Editing a nanobody against a Streptomyces carrier domain

One glutamate stands out at this site: it sits on a target helix where two of the binder's loops converge, offering both its side chain and its backbone. The target is a carrier domain-containing protein from Streptomyces sp. ERV7, and the binder is a 126-residue nanobody. Every structure and binding outcome here is computed, not measured.

Target sequence: MLTPTEASLAVIWTSVLGTPVESPDTDFFDSGGDSFLATKVVVTVRQQWRIEVAVDLLLENTTLRELAWQIDEFTSSEPVE

Starting nanobody: QVQLQESGGGLVQAGGSLRLSCAASERTLSTYNVGWFRQGPGKEREFAAAIKRRGGRTYYADSVKGRFTISRDNDKNTVYLQMNSLKPDDTAVYYCAAKDPRSGYSIRSGGGYAYWGQGTQVTVSS

The two are predicted to dock like this:
């Protein structure tokens, strides 16, 4: 079962990659992603979650699960302690 | 504020091993991404290794990949850098640093790390 953030990302990745994304372990670059497509994902992520991130976000968090975790970190209202 | 303290440095012969430790003064190190950076004689400080707080994904500079292993023990509030097959070029002061996971900087970039230890010297003799 996908988390809410994973589910939202899966829709974005499916649209960008042109194939269904169903597993949180799916790797963007192993699934046909490239730097151009990664930029499209990051632009969408910036808009949807209203966060200031660069393409490094996806390059460093290449699976659906990892990227979702990082987005959740950015959108958390709790301070890092 | 997080205060970081490195330990485990020393003099070792080429081919040897050392294990560095990074401990925090507070029980909050588990909430940060943790990185190791190093500065050799006459060189700029460079990234060596890092570990994410969530999921535990690890990152390595090409120069240390396969020889260094970063790990985290949240129960002990400590991050380790196991350094094997050491070379004279690994001689440096090694710094532990903590990065807010909400920072947009690359985990490999020193600019994203808010808290730094004082460093521990590693010297590798031939």

That glutamate is target Glu60. The site is acidic elsewhere too, with Glu66 and Glu73 among its charges, while Trp69, Phe74 and Val80 supply nonpolar surface. The nanobody meets it with its three binding loops, CDR1, CDR2 and CDR3. Residues are numbered sequentially along each chain, not by an antibody scheme. Each mutant is compared with the parent, meaning the best design so far.

1. Q: Does Lys52→Tyr in CDR2 weaken or strengthen predicted binding? A: It weakens it greatly. The parent's lysine hydrogen-bonds to target Asn61 and Gln70, whereas the mutant cannot be placed reliably on the target. A rigid ring is probably a poor substitute for a flexible chain whose charged tip reaches both partners.

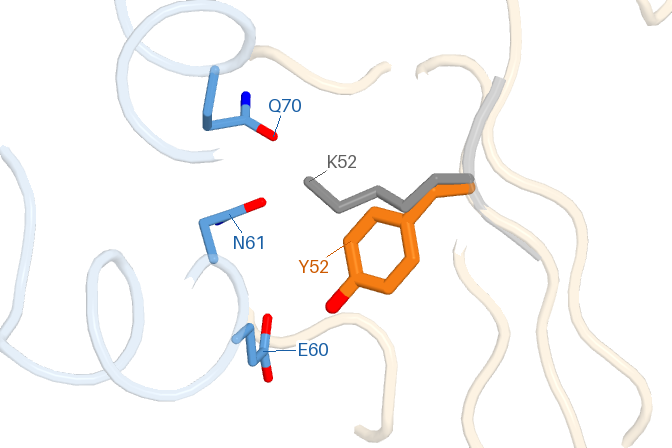
Lys52→Tyr is laid onto the parent's pose near target Glu60, Asn61 and Gln70, with the old side chain gray, the new one orange and target residues blue. Only one of the repeated predictions is pictured each time, with dashes for its possible hydrogen bonds; the text goes by what most predictions agree on, which may be fewer bonds.

2. Q: Does the CDR2 mutant Arg57→Tyr show enhanced predicted affinity over the parent? A: No, sharply diminished. The arginine forms a salt bridge with target Glu66 and hydrogen-bonds to Thr62 and the Glu60 backbone. No dependable complex emerges with tyrosine, plausibly because it has no positive charge to offer Glu66.

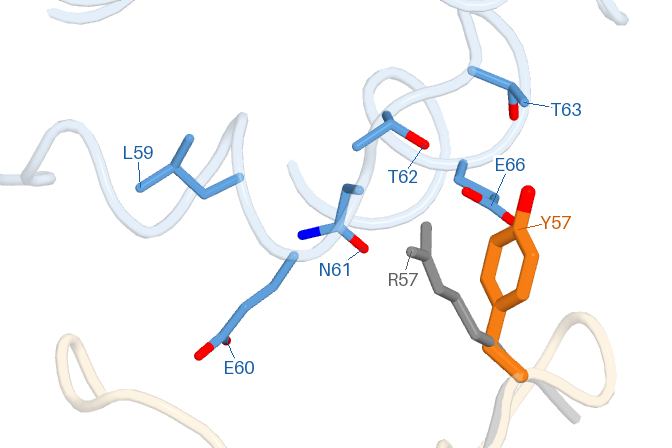
Arg57→Tyr is overlaid on the parent's pose beside target Glu60, Thr62 and Glu66.

3. Q: Is a mutant with Arg54→Thr and Tyr59→Trp, both in CDR2, a better, worse or equivalent binder in the model? A: A far worse binder. In the parent, Arg54 lies against target Trp69, and Tyr59 rests on target Glu60 while hydrogen-bonding to its backbone. The mutant's placement is uncertain, and either edit could be responsible.

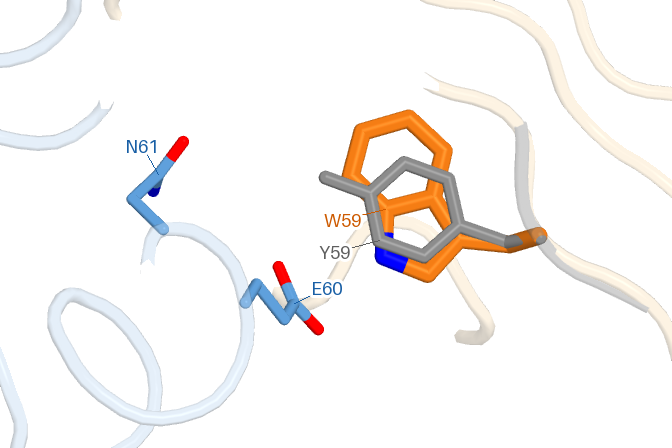
Tyr59→Trp is superimposed on the parent's pose near target Glu60 and Asn61.

4. Q: Does Arg57→Lys weaken or strengthen modelled binding? A: Neither; it's about steady. Lysine keeps the salt bridge and packing with target Glu66, along with the hydrogen bond to the Glu60 backbone. The bond to target Thr62 disappears, as does the packing of binder Ile107 against Glu60. Charge seems to matter more here than arginine's particular shape. With no gain, the parent stays.

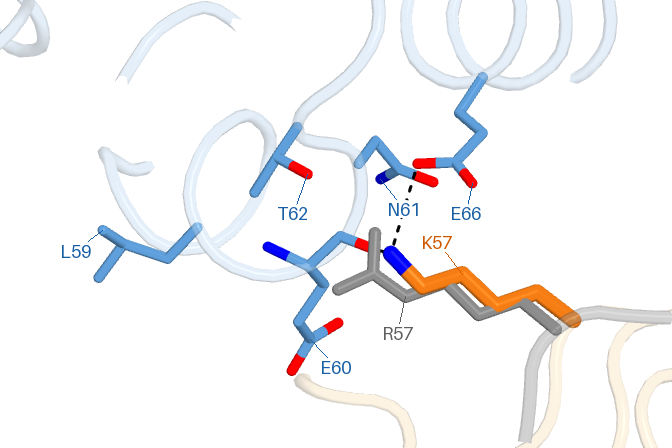
Arg57→Lys appears with target Glu60, Thr62 and Glu66.

5. Q: Do Arg57→Gln and Tyr59→Leu together enhance predicted affinity? A: No, it is diminished, and no trustworthy pose is found. Glutamine can donate hydrogen bonds but cannot replace the salt bridge to target Glu66, and leucine lacks the ring that lies against target Glu60. Either loss may contribute.

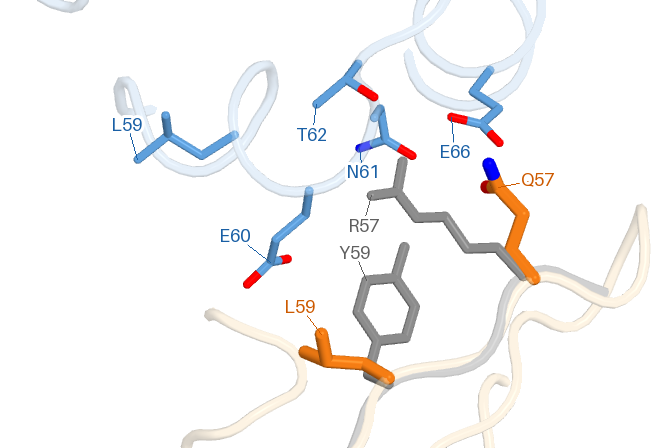
Arg57→Gln and Tyr59→Leu are laid onto the parent's pose by target Glu60, Thr62 and Glu66.

6. Q: Do Arg53→Trp in CDR2 and Arg102→Phe in CDR3 make a better, worse or equivalent binder? A: A much worse one, by prediction. Arg53 pairs its charge with target Glu73, while Arg102 hydrogen-bonds to the target's Glu78 backbone and leans on Pro79 and Val80. The mutant has no well-defined fit. Trading two positive charges for aromatic rings probably suits this acidic surface poorly, though the effects cannot be separated.

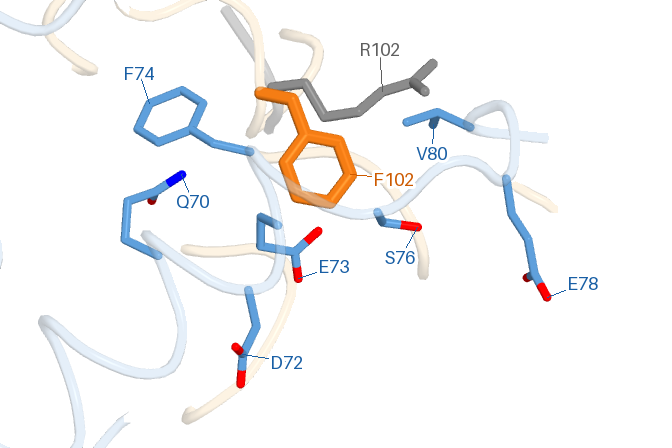
Arg102→Phe is overlaid on the parent's pose among target Glu73, Ser76, Glu78 and Val80.

7. Q: Do Tyr32→Trp in CDR1 and Tyr59→Trp weaken or strengthen computed binding? A: They weaken it severely. The parent's tyrosines sit against target Val80 and Glu60, respectively, and the model cannot settle on a complex with the larger rings. Both mutants carrying Trp59 fare badly, which hints at a size limit, but each includes another edit.

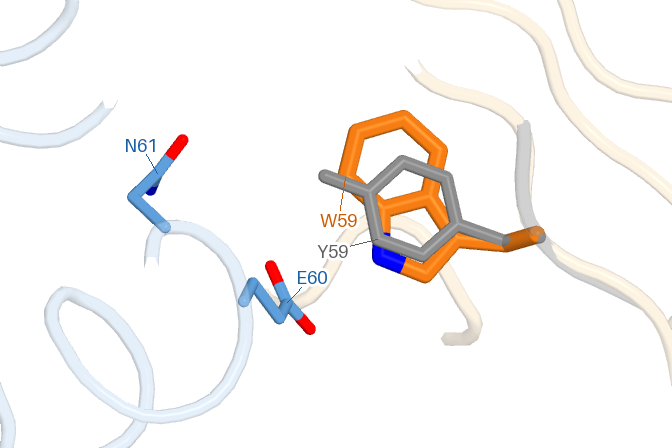
Tyr59→Trp is set onto the parent's pose alongside target Glu60 and Asn61.

8. Q: Does the mutant with Arg57→Lys and Tyr59→Phe show enhanced predicted affinity? A: Yes, enhanced. Lys57 retains the salt bridge to target Glu66 and the hydrogen bond to Thr62, and Phe59 still rests against target Glu60. Both positions give up their bonds to the Glu60 backbone. Since Lys57 alone is neutral in mutant 4, removing the tyrosine hydroxyl appears to make the difference, at least alongside lysine, although the contacts do not show why. Both edits pass into the new parent.

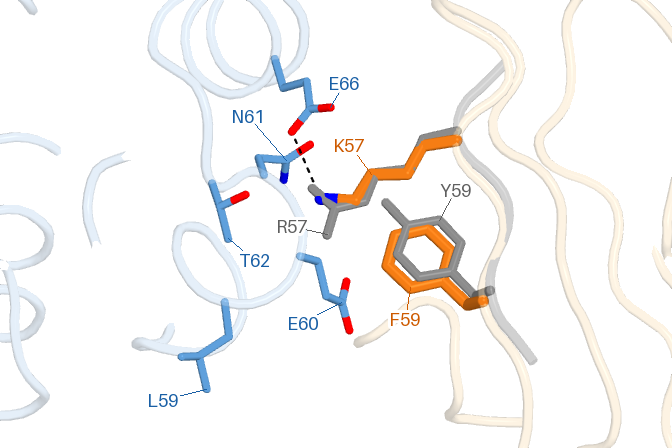
Arg57→Lys and Tyr59→Phe are shown with target Glu60, Thr62 and Glu66.

9. Q: With Phe59→Tyr and the CDR3 edit Ser103→Asp, is the binder expected to be better, worse or equivalent? A: Worse. Binder Tyr59 and Lys57 both gain hydrogen bonds to the target's Glu60 backbone, while residue 103 only grazes target Phe74 before and after. The restored hydroxyl, the added negative charge or both may be costly. Extra hydrogen bonds do not guarantee a better design.

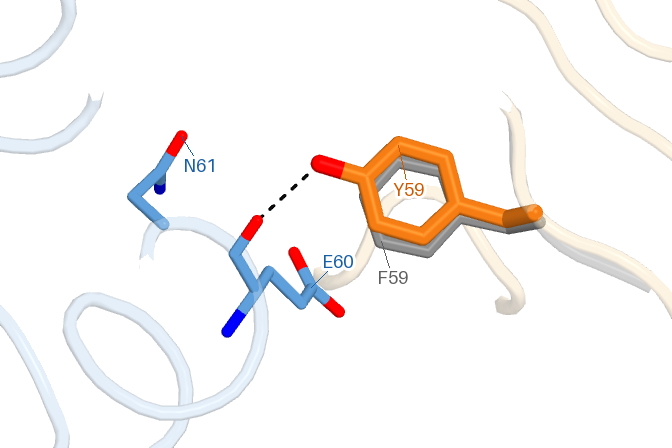
Phe59→Tyr is drawn beside target Glu60 and Asn61.

10. Q: Do Asp100→Ser and Pro101→Ile in CDR3 weaken or strengthen predicted binding? A: They weaken it. Both original residues contact target Val80, and Pro101 also nestles against Glu73 and hydrogen-bonds through its backbone to Gln70. The mutant's contacts are too uncertain to read. Proline restricts backbone motion, so losing it may loosen the loop, but that edit is not tested alone.

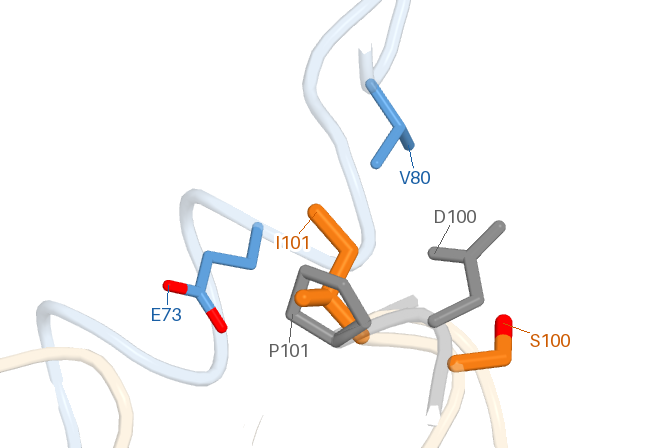
Asp100→Ser and Pro101→Ile appear near target Glu73 and Val80.

11. Q: Do Asp100→Ser and Arg102→Lys enhance modelled affinity over the parent? A: Yes, they enhance it. Where Arg102 hydrogen-bonds to the backbone of target Glu78, Lys102 reaches the backbones of Glu73, Ser76 and Glu78 and still lies against Val80. Ser100 makes less contact with Val80 than aspartate does, but removes a negative charge near an acidic target. That relief, a good fit of lysine's compact tip among backbone carbonyls, or both could explain the gain. The pair is carried forward.

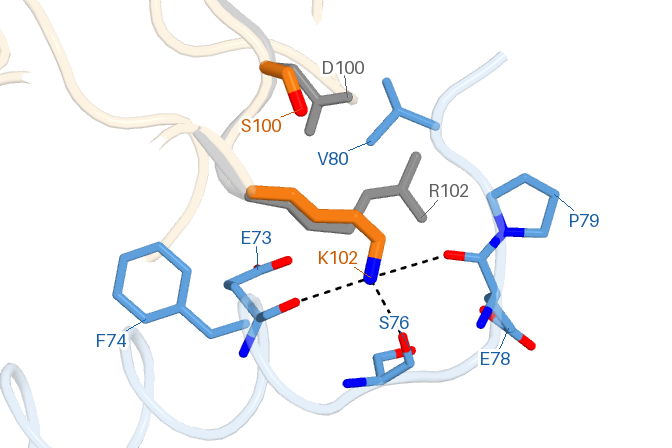
Arg102→Lys and Asp100→Ser are shown with target Glu73, Ser76, Glu78 and Val80.

12. Q: Does Phe59→Asn give a better, worse or equivalent binder? A: A far worse predicted binder. Phenylalanine presses against target Glu60, whereas asparagine scarcely reaches it. Glutamate has a nonpolar stem beneath its charged tip, and a broad ring probably covers that stem in a way a short amide cannot.

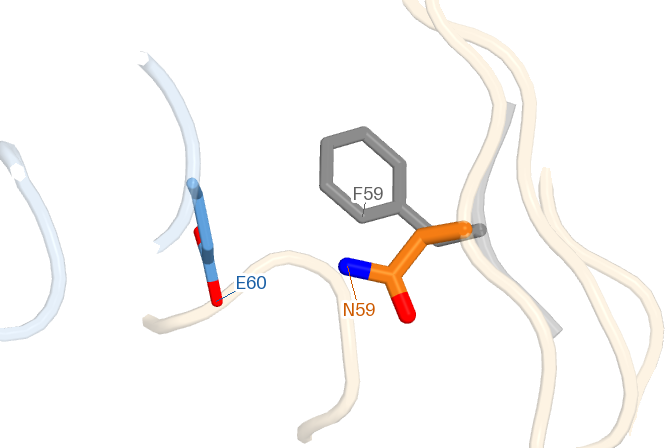
Phe59→Asn is drawn next to target Glu60.

13. Q: Do Lys102→Tyr and Gly104→Asp in CDR3 weaken or strengthen expected binding? A: They weaken it greatly, leaving no convincing pose. In the parent, Lys102 bonds to the target backbone at Glu73, Ser76 and Glu78, and Gly104 just brushes target Phe74. Tyrosine is unlikely to reproduce that network, and aspartate brings negative charge near target Glu52. Either could account for the decline.

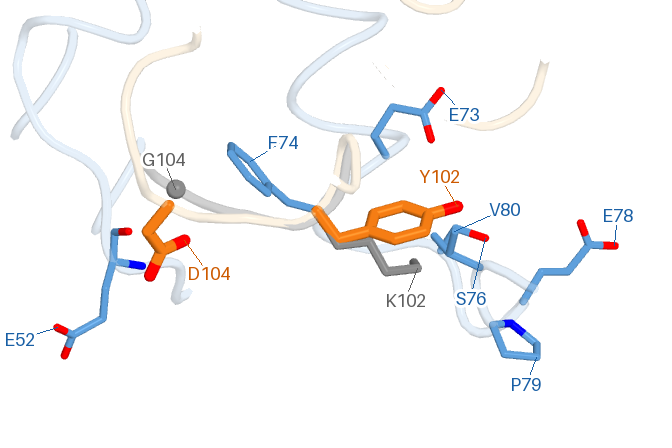
Lys102→Tyr and Gly104→Asp are overlaid on the parent's pose near target Glu52, Glu73, Phe74 and Glu78.

14. Q: Does the mutant with Arg54→Asn and Phe59→Gln show enhanced computed affinity? A: No, greatly diminished. The parent sets Arg54 against target Trp69 and Phe59 against target Glu60, while the mutant cannot be positioned with any assurance. Mutant 12 suggests that losing the ring could be enough, so the cost of changing Arg54 remains unknown.

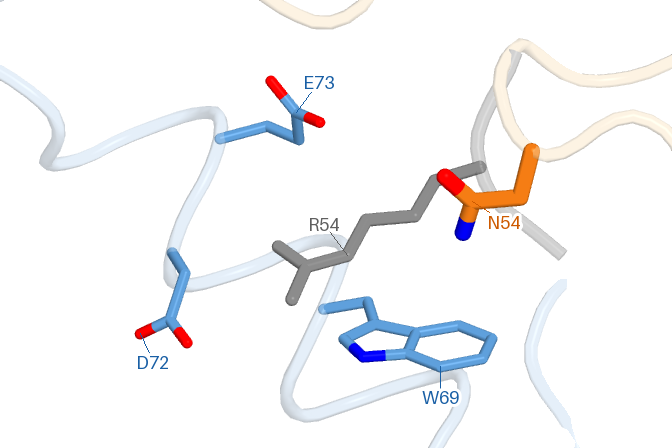
Arg54→Asn is superimposed on the parent's pose beside target Trp69, Asp72 and Glu73.

15. Q: Is the CDR3 mutant Ile107→Lys predicted to be a better, worse or equivalent binder? A: Much worse. Ile107 fits against target Glu60 and hydrogen-bonds to it through the binder backbone, and with lysine no reliable arrangement emerges. The branched, nonpolar side chain may help hold that backbone in place. A nearby glutamate does not always call for a positive charge.

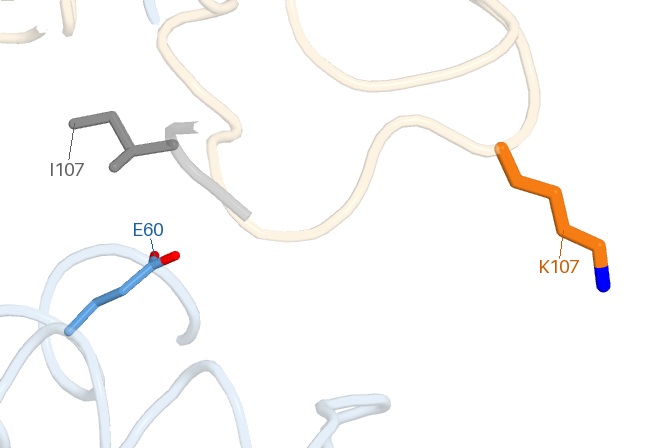
Ile107→Lys is laid onto the parent's pose next to target Glu60.

16. Q: Does Lys52→Asp weaken or strengthen modelled binding? A: It weakens it drastically, and the mutant's position on the target is unresolved. Lysine hydrogen-bonds to target Asn61 and Gln70, whereas aspartate is shorter and puts a negative charge near Glu60. Together with the tyrosine in mutant 1, this suggests that the position depends on lysine's flexible reach, its charge or both.

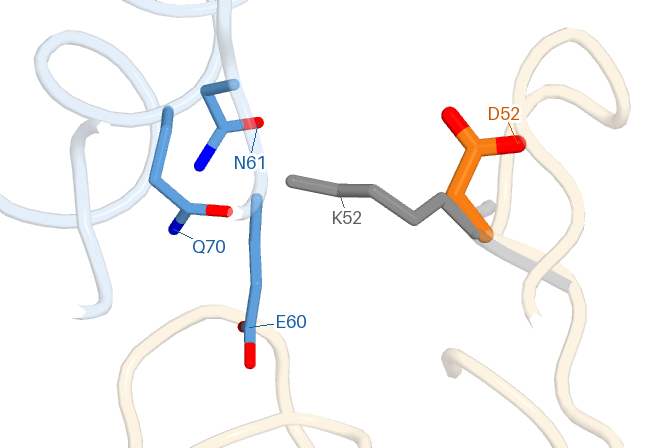
Lys52→Asp is set onto the parent's pose among target Glu60, Asn61 and Gln70.

17. Q: Does Arg53→Lys enhance predicted affinity over the parent? A: No, it diminishes it. Lysine preserves the salt bridge to target Glu73 and even adds packing against it, so the contacts do not explain the loss. Arginine's flat, forked tip may pair with this carboxylate at a better geometry. The same swap is neutral at binder position 57, so even conservative edits need judging site by site.

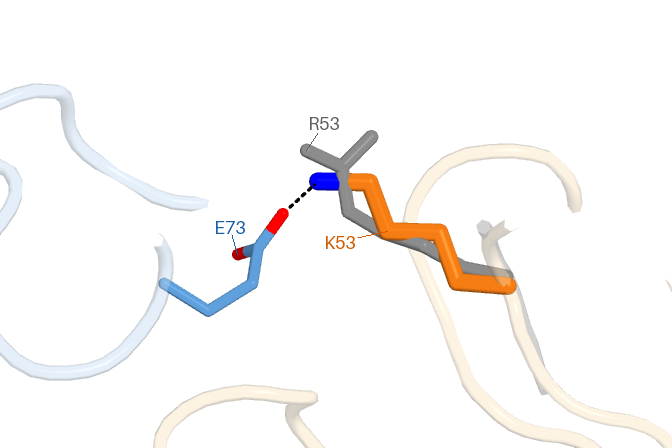
Arg53→Lys appears with target Glu73.

18. Q: Do Arg53→Trp and the CDR3 edit Ser106→Gly make a better, worse or equivalent binder? A: Far worse in the model, with no credible complex. Tryptophan cannot form Arg53's salt bridge to target Glu73. Glycine removes a side chain that touches target Asp56 and hydrogen-bonds to Glu60, and it may also make the loop more flexible. The share of each edit is unknown.

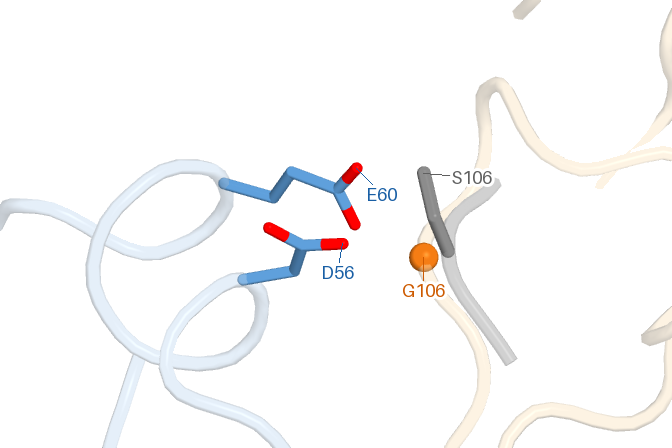
Ser106→Gly is shown near target Asp56 and Glu60.

19. Q: Does Gly104→Thr weaken or strengthen predicted binding? A: It strengthens it. Glycine only skims target Phe74, whereas threonine settles against Glu52, Val53 and Phe74 and hydrogen-bonds to the Glu52 backbone. With a methyl group and a hydroxyl, threonine seems well suited to filling a gap that is partly nonpolar and partly polar. The edit is kept.

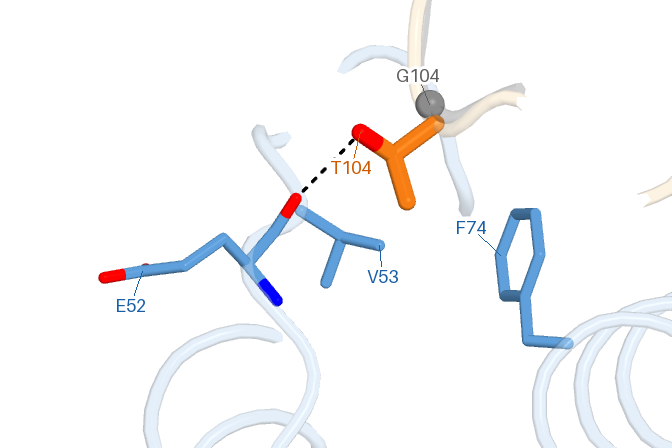
Gly104→Thr is drawn with target Glu52, Val53 and Phe74.

The best design overall is mutant 19, which carries Arg57→Lys, Tyr59→Phe, Asp100→Ser, Arg102→Lys and Gly104→Thr. It is predicted to bind far better than the starting nanobody, with moderate confidence in the modelled interface.

Final nanobody: QVQLQESGGGLVQAGGSLRLSCAASERTLSTYNVGWFRQGPGKEREFAAAIKRRGGKTFYADSVKGRFTISRDNDKNTVYLQMNSLKPDDTAVYYCAAKSPKSTYSIRSGGGYAYWGQGTQVTVSS

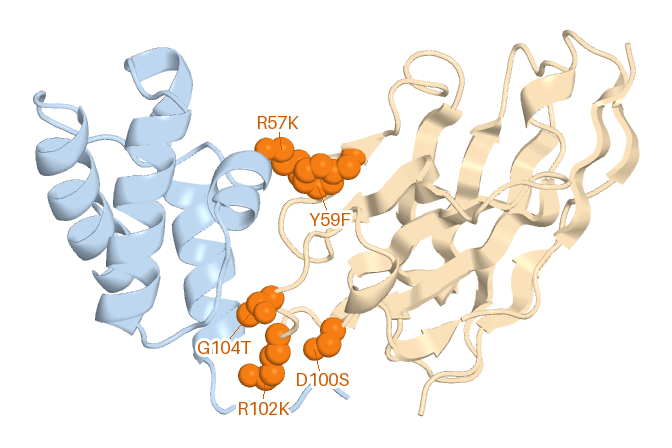
The whole final complex shows the target in pale blue and the binder in pale orange, with side chains that differ from the start as orange spheres.

For this target, the predictions favor positive charges at particular binder positions. In CDR2, that means lysine at 52 for target Asn61 and Gln70, arginine at 53 for Glu73, and lysine or arginine at 57 for Glu66. In CDR3, they favor lysine at 102 against the target backbone at Ser76 and Glu78, paired with serine at 100.

Around target Glu60, the preferred binder residues are uncharged: a phenylalanine ring at 59 and a nonpolar isoleucine at 107, with Ser106 adding a hydrogen bond. Threonine at 104 extends the interface across target Glu52, Val53 and Phe74. Binder Tyr32 and Pro101 against target Val80, and binder Arg54 against target Trp69, look worth retaining, although, like Ser106, they are never edited alone.

The predictions argue against tyrosine at 52 or 57, aspartate at 52, a short polar side chain at 59, and lysine at 53 or 107. More broadly, every mutant that introduces an aspartate or a tryptophan, or trades a positive residue for an aromatic one, is predicted to bind worse, though many of those edits come in pairs. What the predictions favor is keeping the charged anchors and refining the fit around them with modest changes in shape.